# Shaping a nanobody against yeast POP8

POP8 is a protein subunit of the yeast RNA-processing enzymes ribonuclease P and ribonuclease MRP. The site in question runs across several β-strands and onto the neighbouring loops and helices, mixing hydrophobic patches with polar and charged side chains.

Target sequence: MGKKTFREWQYFKLSITSFDQDVDDAHAIDQMTWRQWLNNALKRSYGIFGEGVEYSFLHVDDKLAYIRVNHADKDTFSSSISTYISTDELVGSPLTVSILQESSSLRLLEVTDDDRLWLKKVMEEEEQDCKCI

Starting nanobody, 120 residues: EVQLVESGGGLVQAGGSLRLSCAASGFTGEIVLETWYRQAPGKEREWVAAINGVGYTAYADSVKGRFTISRDNSKNTVYLQMNSLKPEDTAVYYCNVAELVNTYIVRNYWGQGTQVTVSS

Predicted starting complex, target first:
Amino acid sequence: MGKKTFREWQYFKLSITSFDQDVDDAHAIDQMTWRQWLNNALKRSYGIFGEGVEYSFLHVDDKLAYIRVNHADKDTFSSSISTYISTDELVGSPLTVSILQESSSLRLLEVTDDDRLWLKKVMEEEEQDCKCI
Amino acid sequence: EVQLVESGGGLVQAGGSLRLSCAASGFTGEIVLETWYRQAPGKEREWVAAINGVGYTAYADSVKGRFTISRDNSKNTVYLQMNSLKPEDTAVYYCNVAELVNTYIVRNYWGQGTQVTVSS
């Protein structure tokens, strides 16, 4: 992709939950696990069209993930996540994902004080890339 | 105070059916996941069936097609319908509820368990 275009984004703050206390205590859920979970949810719900949904991790921290999706795909992404539970193939127990916050404005995402530095950096990068508003 | 009470266990012949109930009270946060576990003597506890906050379900391979998890929100009760029971299903069955607190803290609550015994 050789040119910049204006892109309208949707932002998601997600949490991931396991039933296994040992998995939760060990923080065994990394970004690859998040990616596998999300890809499986999209594929299960929408097949090839779900596999075509582009999303990016803005940040992954503990059991939280902050994700950017093309605004046009927000409902496909949201419904795929809420109607999926993985079995034990990823971490040895089922995983479910909850949408804690969804917004078209990155500034409205609620983060901890420790997370504000990465949020500020992402907002500066997006403002340089988008000249609208 | 949060309380979970399992019931519905008992002795049943192979091929029979039982329905377990998990009645919940005292929650103030969002319940994001409810799971049935089981533990046979000398074995590790294993998950059996799960239902999430919107009603989507998942099952362990060993019970898929025989067990059904469901939830009645008006009674704050989760059920496990167990059909075509086998002797290897013999275990203490526990319900677990995951409550989401403070955006990312999850609290797990356990019932006391109910015994299921399947005789051949």

Numbering is sequential along each chain, with no antibody scheme applied. Every structure and binding outcome here is computed, and none is measured.

In the starting model, the binder's Leu33, Thr35, Tyr37 and Ala50 gather around target Phe19. CDR2 lies along the target stretch from Ser82 to Ile85, while CDR3 reaches target Thr17, Gln21, Leu64 and Leu100. Each variant is made from the running best, initially this design, and compared with it.

## 1. N52L + Y104N + N108K

If N52L + Y104N + N108K is introduced, the predicted verdict for binding is impairment, so the starting design stays. Binder Leu52 trades a hydrogen bond to the target's Ser82 backbone for packing on Thr96. Binder Asn104 hydrogen-bonds to target Lys13, whereas the tyrosine rested on Leu64, and binder Lys108 leaves target Gln21 for Thr17, Ser18 and Asp24. However, the pose shifts and CDR1 loses contacts with target Phe19 and Thr96, which may outweigh the gains.

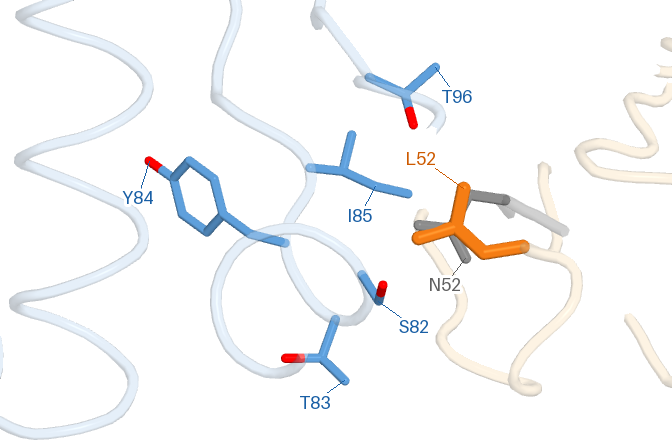
N52L, with the old side chain in gray, the new one in orange, and target residues including Ser82, Ile85 and Thr96 in blue. Only one of the repeated predictions is pictured each time, with dashes for its possible hydrogen bonds; the text goes by what most predictions agree on, which may be fewer bonds.

## 2. Y56T + I105G + V106L

Where Y56T + I105G + V106L is made, predicted affinity climbs, and all three substitutions are carried forward. Binder Thr56 keeps the tyrosine's contacts with target Thr83 and Ile85 but releases Arg44 and Tyr84. The binder's Gly105 and Leu106 only graze the surface. The nanobody resettles, shedding a few contacts while its Thr103 gains hydrogen bonds to target Lys13 and Glu110. Less bulk and a more flexible CDR3 may permit this, though the individual contributions cannot be separated.

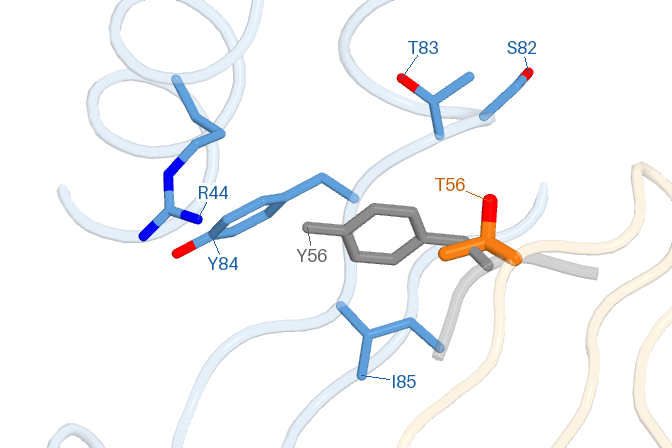
Y56T beside target Arg44, Thr83, Tyr84 and Ile85.

## 3. T57A + L100F + Y104F

As a result of T57A + L100F + Y104F, modelled affinity is lost, and the variant is set aside. Binder Phe100 adds target Ser15 and Leu64 to the existing Leu100 contact, but binder Phe104 loses the tyrosine's hold on target Thr112. Position 57 remains peripheral. The pose moves and both hydrogen bonds from binder Thr103 disappear, so the extra hydrophobic packing seems to come at the expense of a polar anchor.

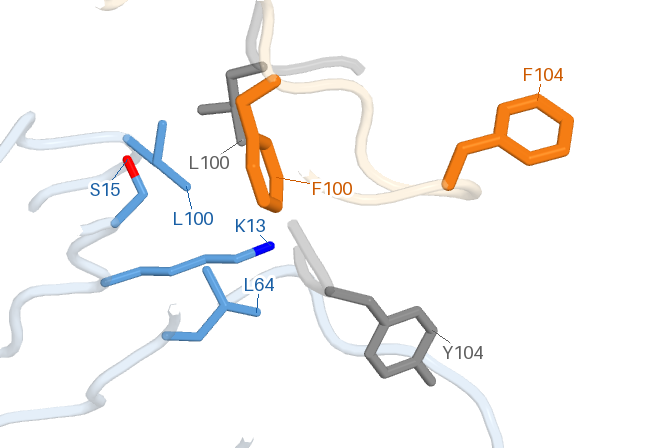
L100F + Y104F near target Lys13, Ser15, Leu64 and Leu100, with the old binder laid onto the new pose.

## 4. A50W + N52E + Y104A

The A50W + N52E + Y104A variant looks, in prediction, like a far worse binder than the running best. It has no reliable pose, leaving only the old contacts to reason from. Binder Ala50 sits against target Phe19, where tryptophan may not fit. Glutamate at 52 cannot donate a hydrogen bond to the target's Ser82 backbone as asparagine can, and alanine at 104 removes the ring that met target Thr112.

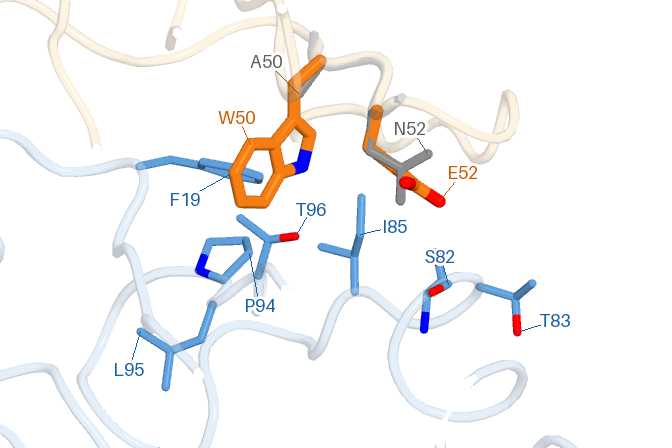
A50W + N52E laid onto the earlier design's pose, near target Phe19, Ser82, Ile85 and Thr96.

## 5. L33F + T35Y

With L33F + T35Y, the computed verdict is severe impairment. In the running best, binder Leu33 lies against target Phe19 and Thr96, and binder Thr35 just brushes Phe19. Two added aromatic rings could overcrowd this already enclosed phenylalanine, although the variant cannot be placed well enough to show a clash.

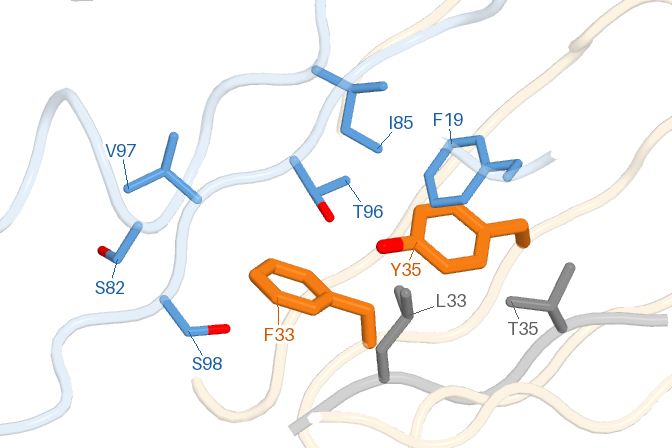
L33F + T35Y around target Phe19, Thr96 and Ser98.

## 6. N52L

Where N52L is made alone, expected affinity rises, giving a new running best. The asparagine's hydrogen bond to the target's Ser82 backbone gives way to leucine packing against Thr83, Ile85 and Thr96. An isoleucine and two threonine methyl groups plausibly make a better home for a hydrocarbon than for an amide. Elsewhere, binder Leu106 gains target Ser98, and binder Val54 leaves target Ser82. The same substitution appears in variant 1, where its companions or the earlier background apparently mask its value.

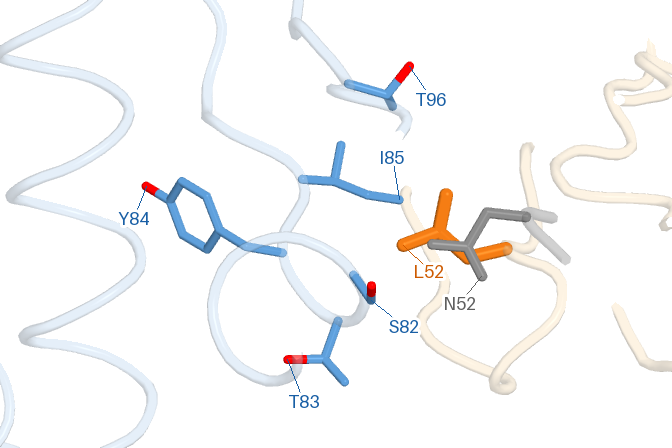
N52L among target Ser82, Thr83, Ile85 and Thr96.

## 7. A58F

As a result of A58F, a great deal of predicted affinity is lost, and alanine stays. The methyl group of binder Ala58 rests directly on target Ile85, and with phenylalanine there, no dependable complex emerges. Since this is a single substitution, the loss belongs to position 58, most likely because the ring needs more room than this arrangement offers.

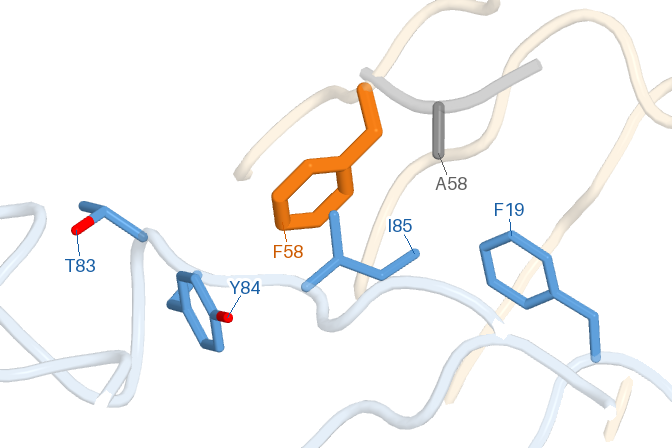
A58F near target Phe19, Thr83, Tyr84 and Ile85.

## 8. T35A + T57W + A58L

The T35A + T57W + A58L variant is predicted to bind far worse than the running best. The two binder threonines make only glancing contact, 35 with target Phe19 and 57 with Ile85. Enlarging binder Ala58 is the natural suspect after A58F, but the pose is uncertain and either of the other substitutions could contribute.

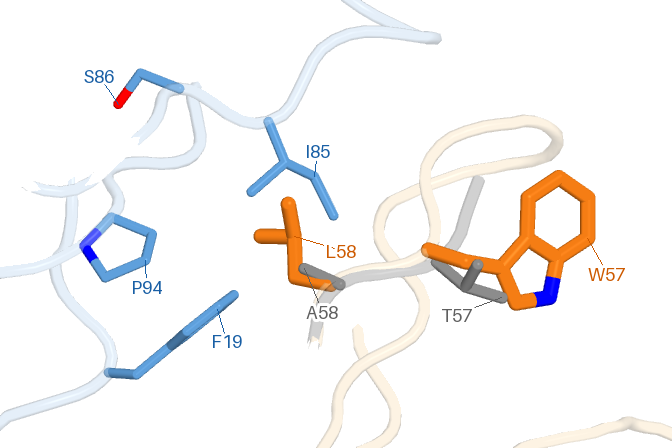
T57W + A58L laid onto the earlier design's pose, beside target Phe19, Ile85, Ser86 and Pro94.

## 9. T57M + G105I

If T57M + G105I is introduced, binding is expected to suffer badly. Binder Thr57 and Gly105 scarcely reach target Ile85 and Leu100, respectively, and the variant has no trustworthy pose, so contacts do not explain the loss. The starting design accommodates Ile105, but the present CDR3 conformation may depend on glycine's small size or backbone freedom.

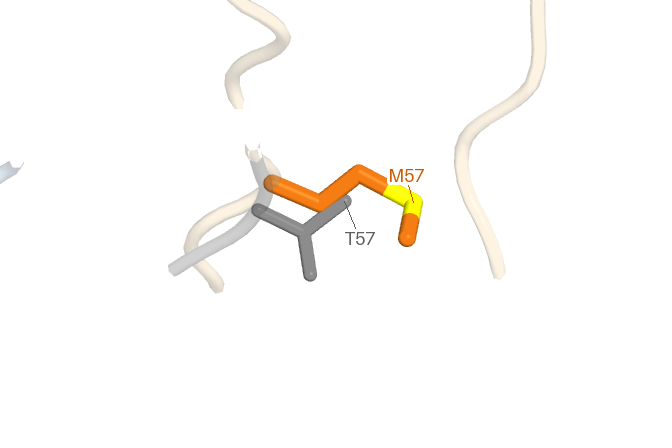
T57M, with no target residue close enough to be drawn.

## 10. L33F + L52V

Where L33F + L52V is made, computed affinity falls steeply, and the binding geometry becomes uncertain. Valine is shorter than binder Leu52 and may fail to span target Thr83, Ile85 and Thr96. Phenylalanine at 33 again puts extra bulk beside target Phe19. Both variants containing L33F fare poorly, but neither isolates it.

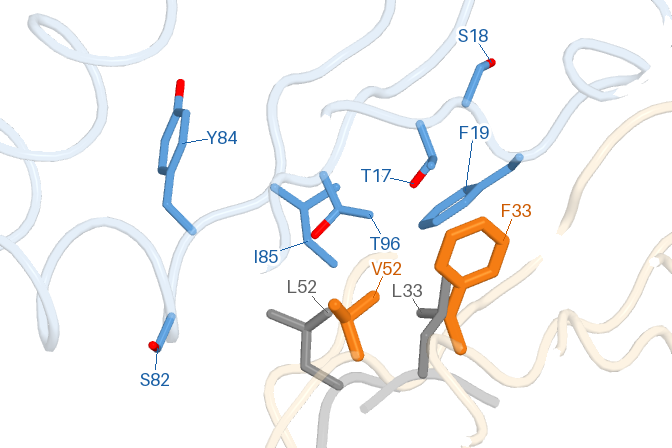
L33F + L52V near target Phe19, Ile85 and Thr96.

## 11. L52T + T56I

As a result of L52T + T56I, much of the modelled affinity is lost. In the running best, binder Thr56 packs against target Thr83 and Ile85 and hydrogen-bonds to the Thr83 backbone. Isoleucine has no hydroxyl for that bond, while threonine at 52 offers the neighbouring patch less hydrophobic surface than leucine. Either could matter, and there is no credible pose to distinguish them.

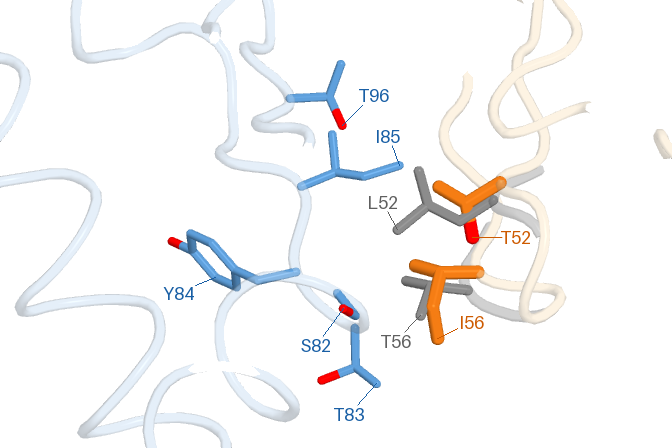
L52T + T56I beside target Thr83, Ile85 and Thr96.

## 12. L52M + Y104W + G105D

The L52M + Y104W + G105D variant looks like a much weaker binder than the running best in the computation, with no settled placement. Binder Tyr104 currently hydrogen-bonds to target Glu110. Tryptophan removes its hydroxyl, and aspartate at 105 may bring an unwelcome negative charge near that glutamate. Flexible methionine might also fill the space at 52 less snugly than leucine.

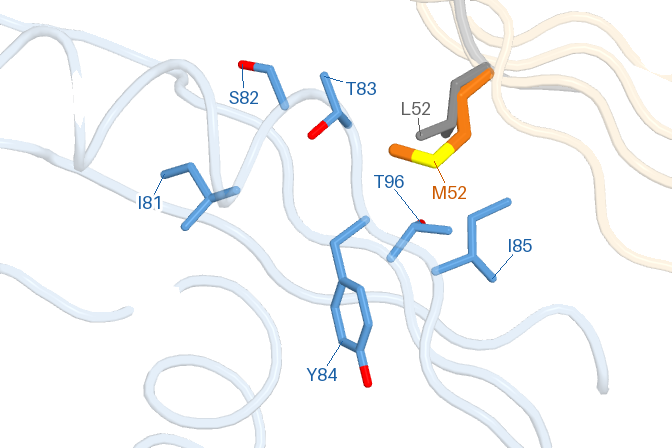
L52M laid onto the earlier design's pose, among target Ile81, Thr83, Ile85 and Thr96.

## 13. A58T + L106S

If A58T + L106S is introduced, the predicted verdict is a large impairment. Binder Thr58 still meets target Ile85, and binder Ser106 exchanges the leucine's packing on target Ser98 for a hydrogen bond to Thr17. Yet the nanobody shifts, separating its Thr56 from target Ile85 and breaking its Thr103 backbone bond to target Lys13. New hydrogen bonds, including one from binder Tyr37 to the target's Asp20 backbone, apparently cannot compensate.

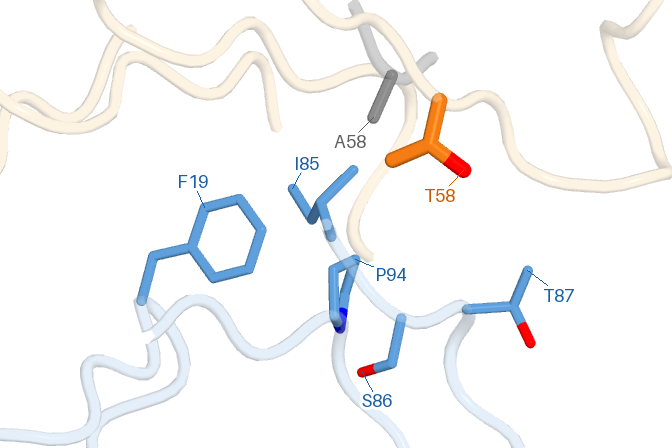
A58T near target Phe19, Ile85, Thr87 and Pro94.

## 14. A50V + V54L + Y104H

Where A50V + V54L + Y104H is made, predicted affinity is roughly preserved, and the running best is unchanged. Binder Val50 keeps the contact with target Phe19, and binder Leu54 reaches target Ser82 as well as Thr83. Against that, binder His104 lacks the tyrosine's hydrogen bond to target Glu110, and binder Leu52 loses target Thr96. Small gains and losses may cancel.

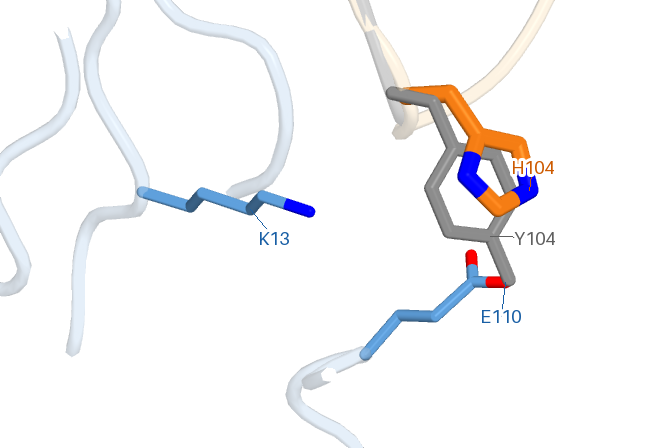
Y104H beside target Lys13 and Glu110.

## 15. L52V + T56V

As a result of L52V + T56V, expected affinity drops sharply, and no convincing complex is found. Valine nearly matches the shape of binder Thr56 but cannot supply its hydrogen bond to the target's Thr83 backbone. At 52, it shortens the reach toward target Ile85 and Thr96. As in variant 11, two adjacent CDR2 interactions are probably weakened together.

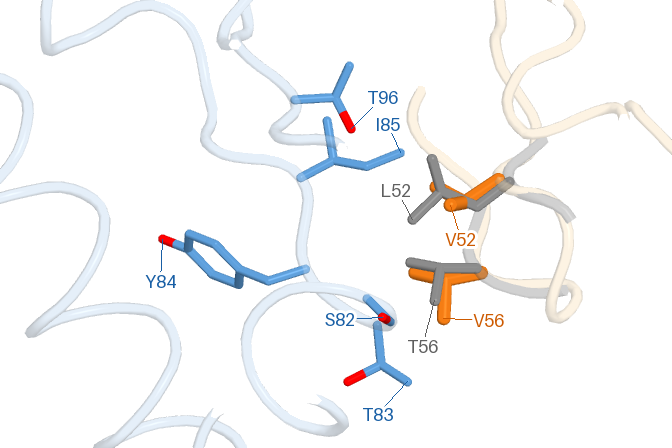
L52V + T56V near target Thr83, Ile85 and Thr96.

## 16. L100I + N108K

The L100I + N108K variant is predicted to bind better than the running best, and both substitutions are kept. Binder Ile100 meets target Leu100, as the leucine did. Binder Asn108 had no stable partner, whereas lysine lies along target Thr17, hydrogen-bonds to it and to the Ser18 backbone, and forms a salt bridge with Asp24. Binder Leu106 also moves from target Ser98 to Thr17. Lysine's reach and charge make it the likelier contributor, though it is never tested alone.

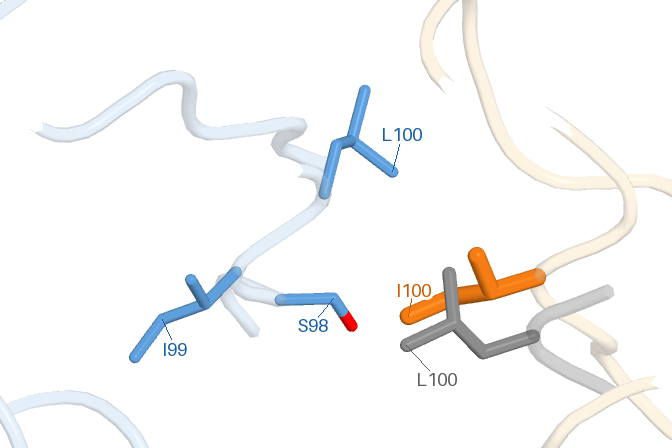
L100I beside target Ser98, Ile99 and Leu100.

## 17. A58Y + I100M + Y104S

With A58Y + I100M + Y104S, the computed verdict is heavy impairment. Binder Tyr58 touches target Pro94 as well as Ile85, but binder Thr56 loses its own contact with Ile85, suggesting that a ring fits only at a neighbour's expense. Binder Met100 retains target Leu100. Serine at 104 gives up the tyrosine's packing on target Val111 and Thr112, and binder Thr103 no longer rests against target Glu110.

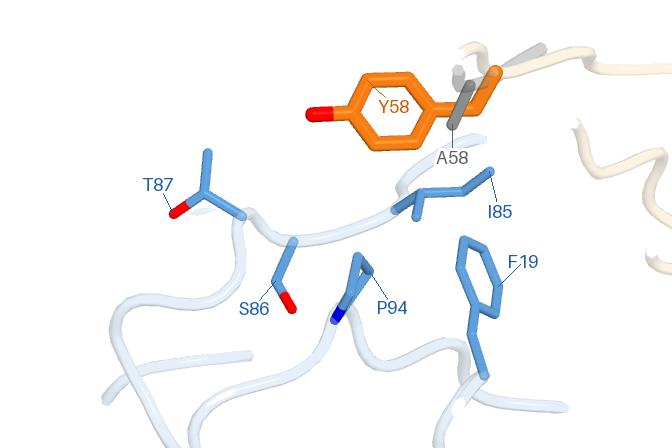
A58Y near target Phe19, Ile85 and Pro94.

## 18. L52I + A58R

Where L52I + A58R is made, modelled affinity plunges, and the pose is unresolved. Arginine puts a long, charged side chain where binder Ala58 meets hydrophobic target Ile85. Isoleucine at 52 branches closer to the backbone than leucine and may fit target Thr83, Ile85 and Thr96 less well.

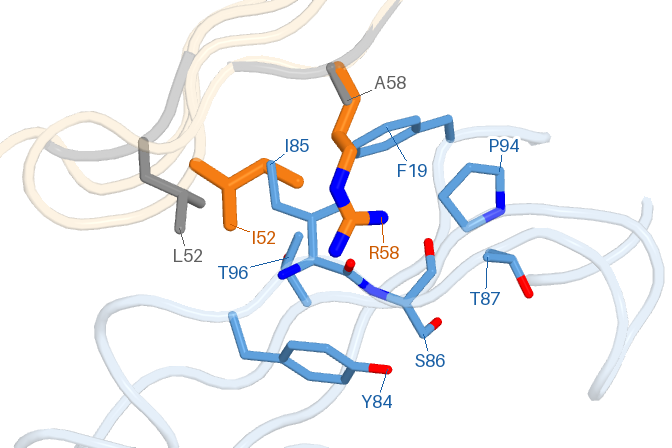
L52I + A58R laid onto the earlier design's pose, near target Phe19, Ile85, Pro94 and Thr96.

## The final design and what POP8 wants

The overall best is variant 16, which carries N52L + Y56T + L100I + I105G + V106L + N108K. Its interface is confidently modelled, and it is predicted to bind far better than the start.

Final sequence: EVQLVESGGGLVQAGGSLRLSCAASGFTGEIVLETWYRQAPGKEREWVAAILGVGTTAYADSVKGRFTISRDNSKNTVYLQMNSLKPEDTAVYYCNVAEIVNTYGLRKYWGQGTQVTVSS

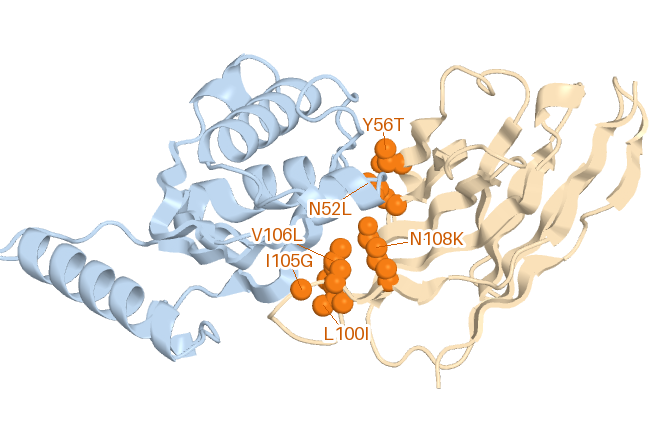
The whole final complex, with the target in pale blue, the binder in pale orange and side chains that differ from the start as orange spheres.

The predictions favor a close hydrophobic enclosure of target Phe19 by binder Leu33, Tyr37, Trp47 and Ala50, with Tyr37 also bonding to its backbone. Valine appears tolerable at 50. Around target Thr83 and Ile85, they favor leucine at binder position 52, a threonine at 56 that both packs and hydrogen-bonds, and alanine at 58. The evidence is cleanest at 52 and 58, where single substitutions are tested.

In CDR3, the favored arrangement has an aliphatic residue at 100 against target Leu100, Thr103 bonded to target Lys13 and Glu110, and tyrosine at 104, where histidine may also serve. Glycine at 105 and leucine at 106 follow, then a lysine at 108 that reaches target Thr17, Ser18 and Asp24.

The predictions disfavor enlarging position 58 and, on the evidence of combined substitutions, placing aromatic rings at 33, 35 or 50, replacing the leucine at 52, or removing the hydroxyl at 56. An added contact is best judged together with what it displaces elsewhere in the interface.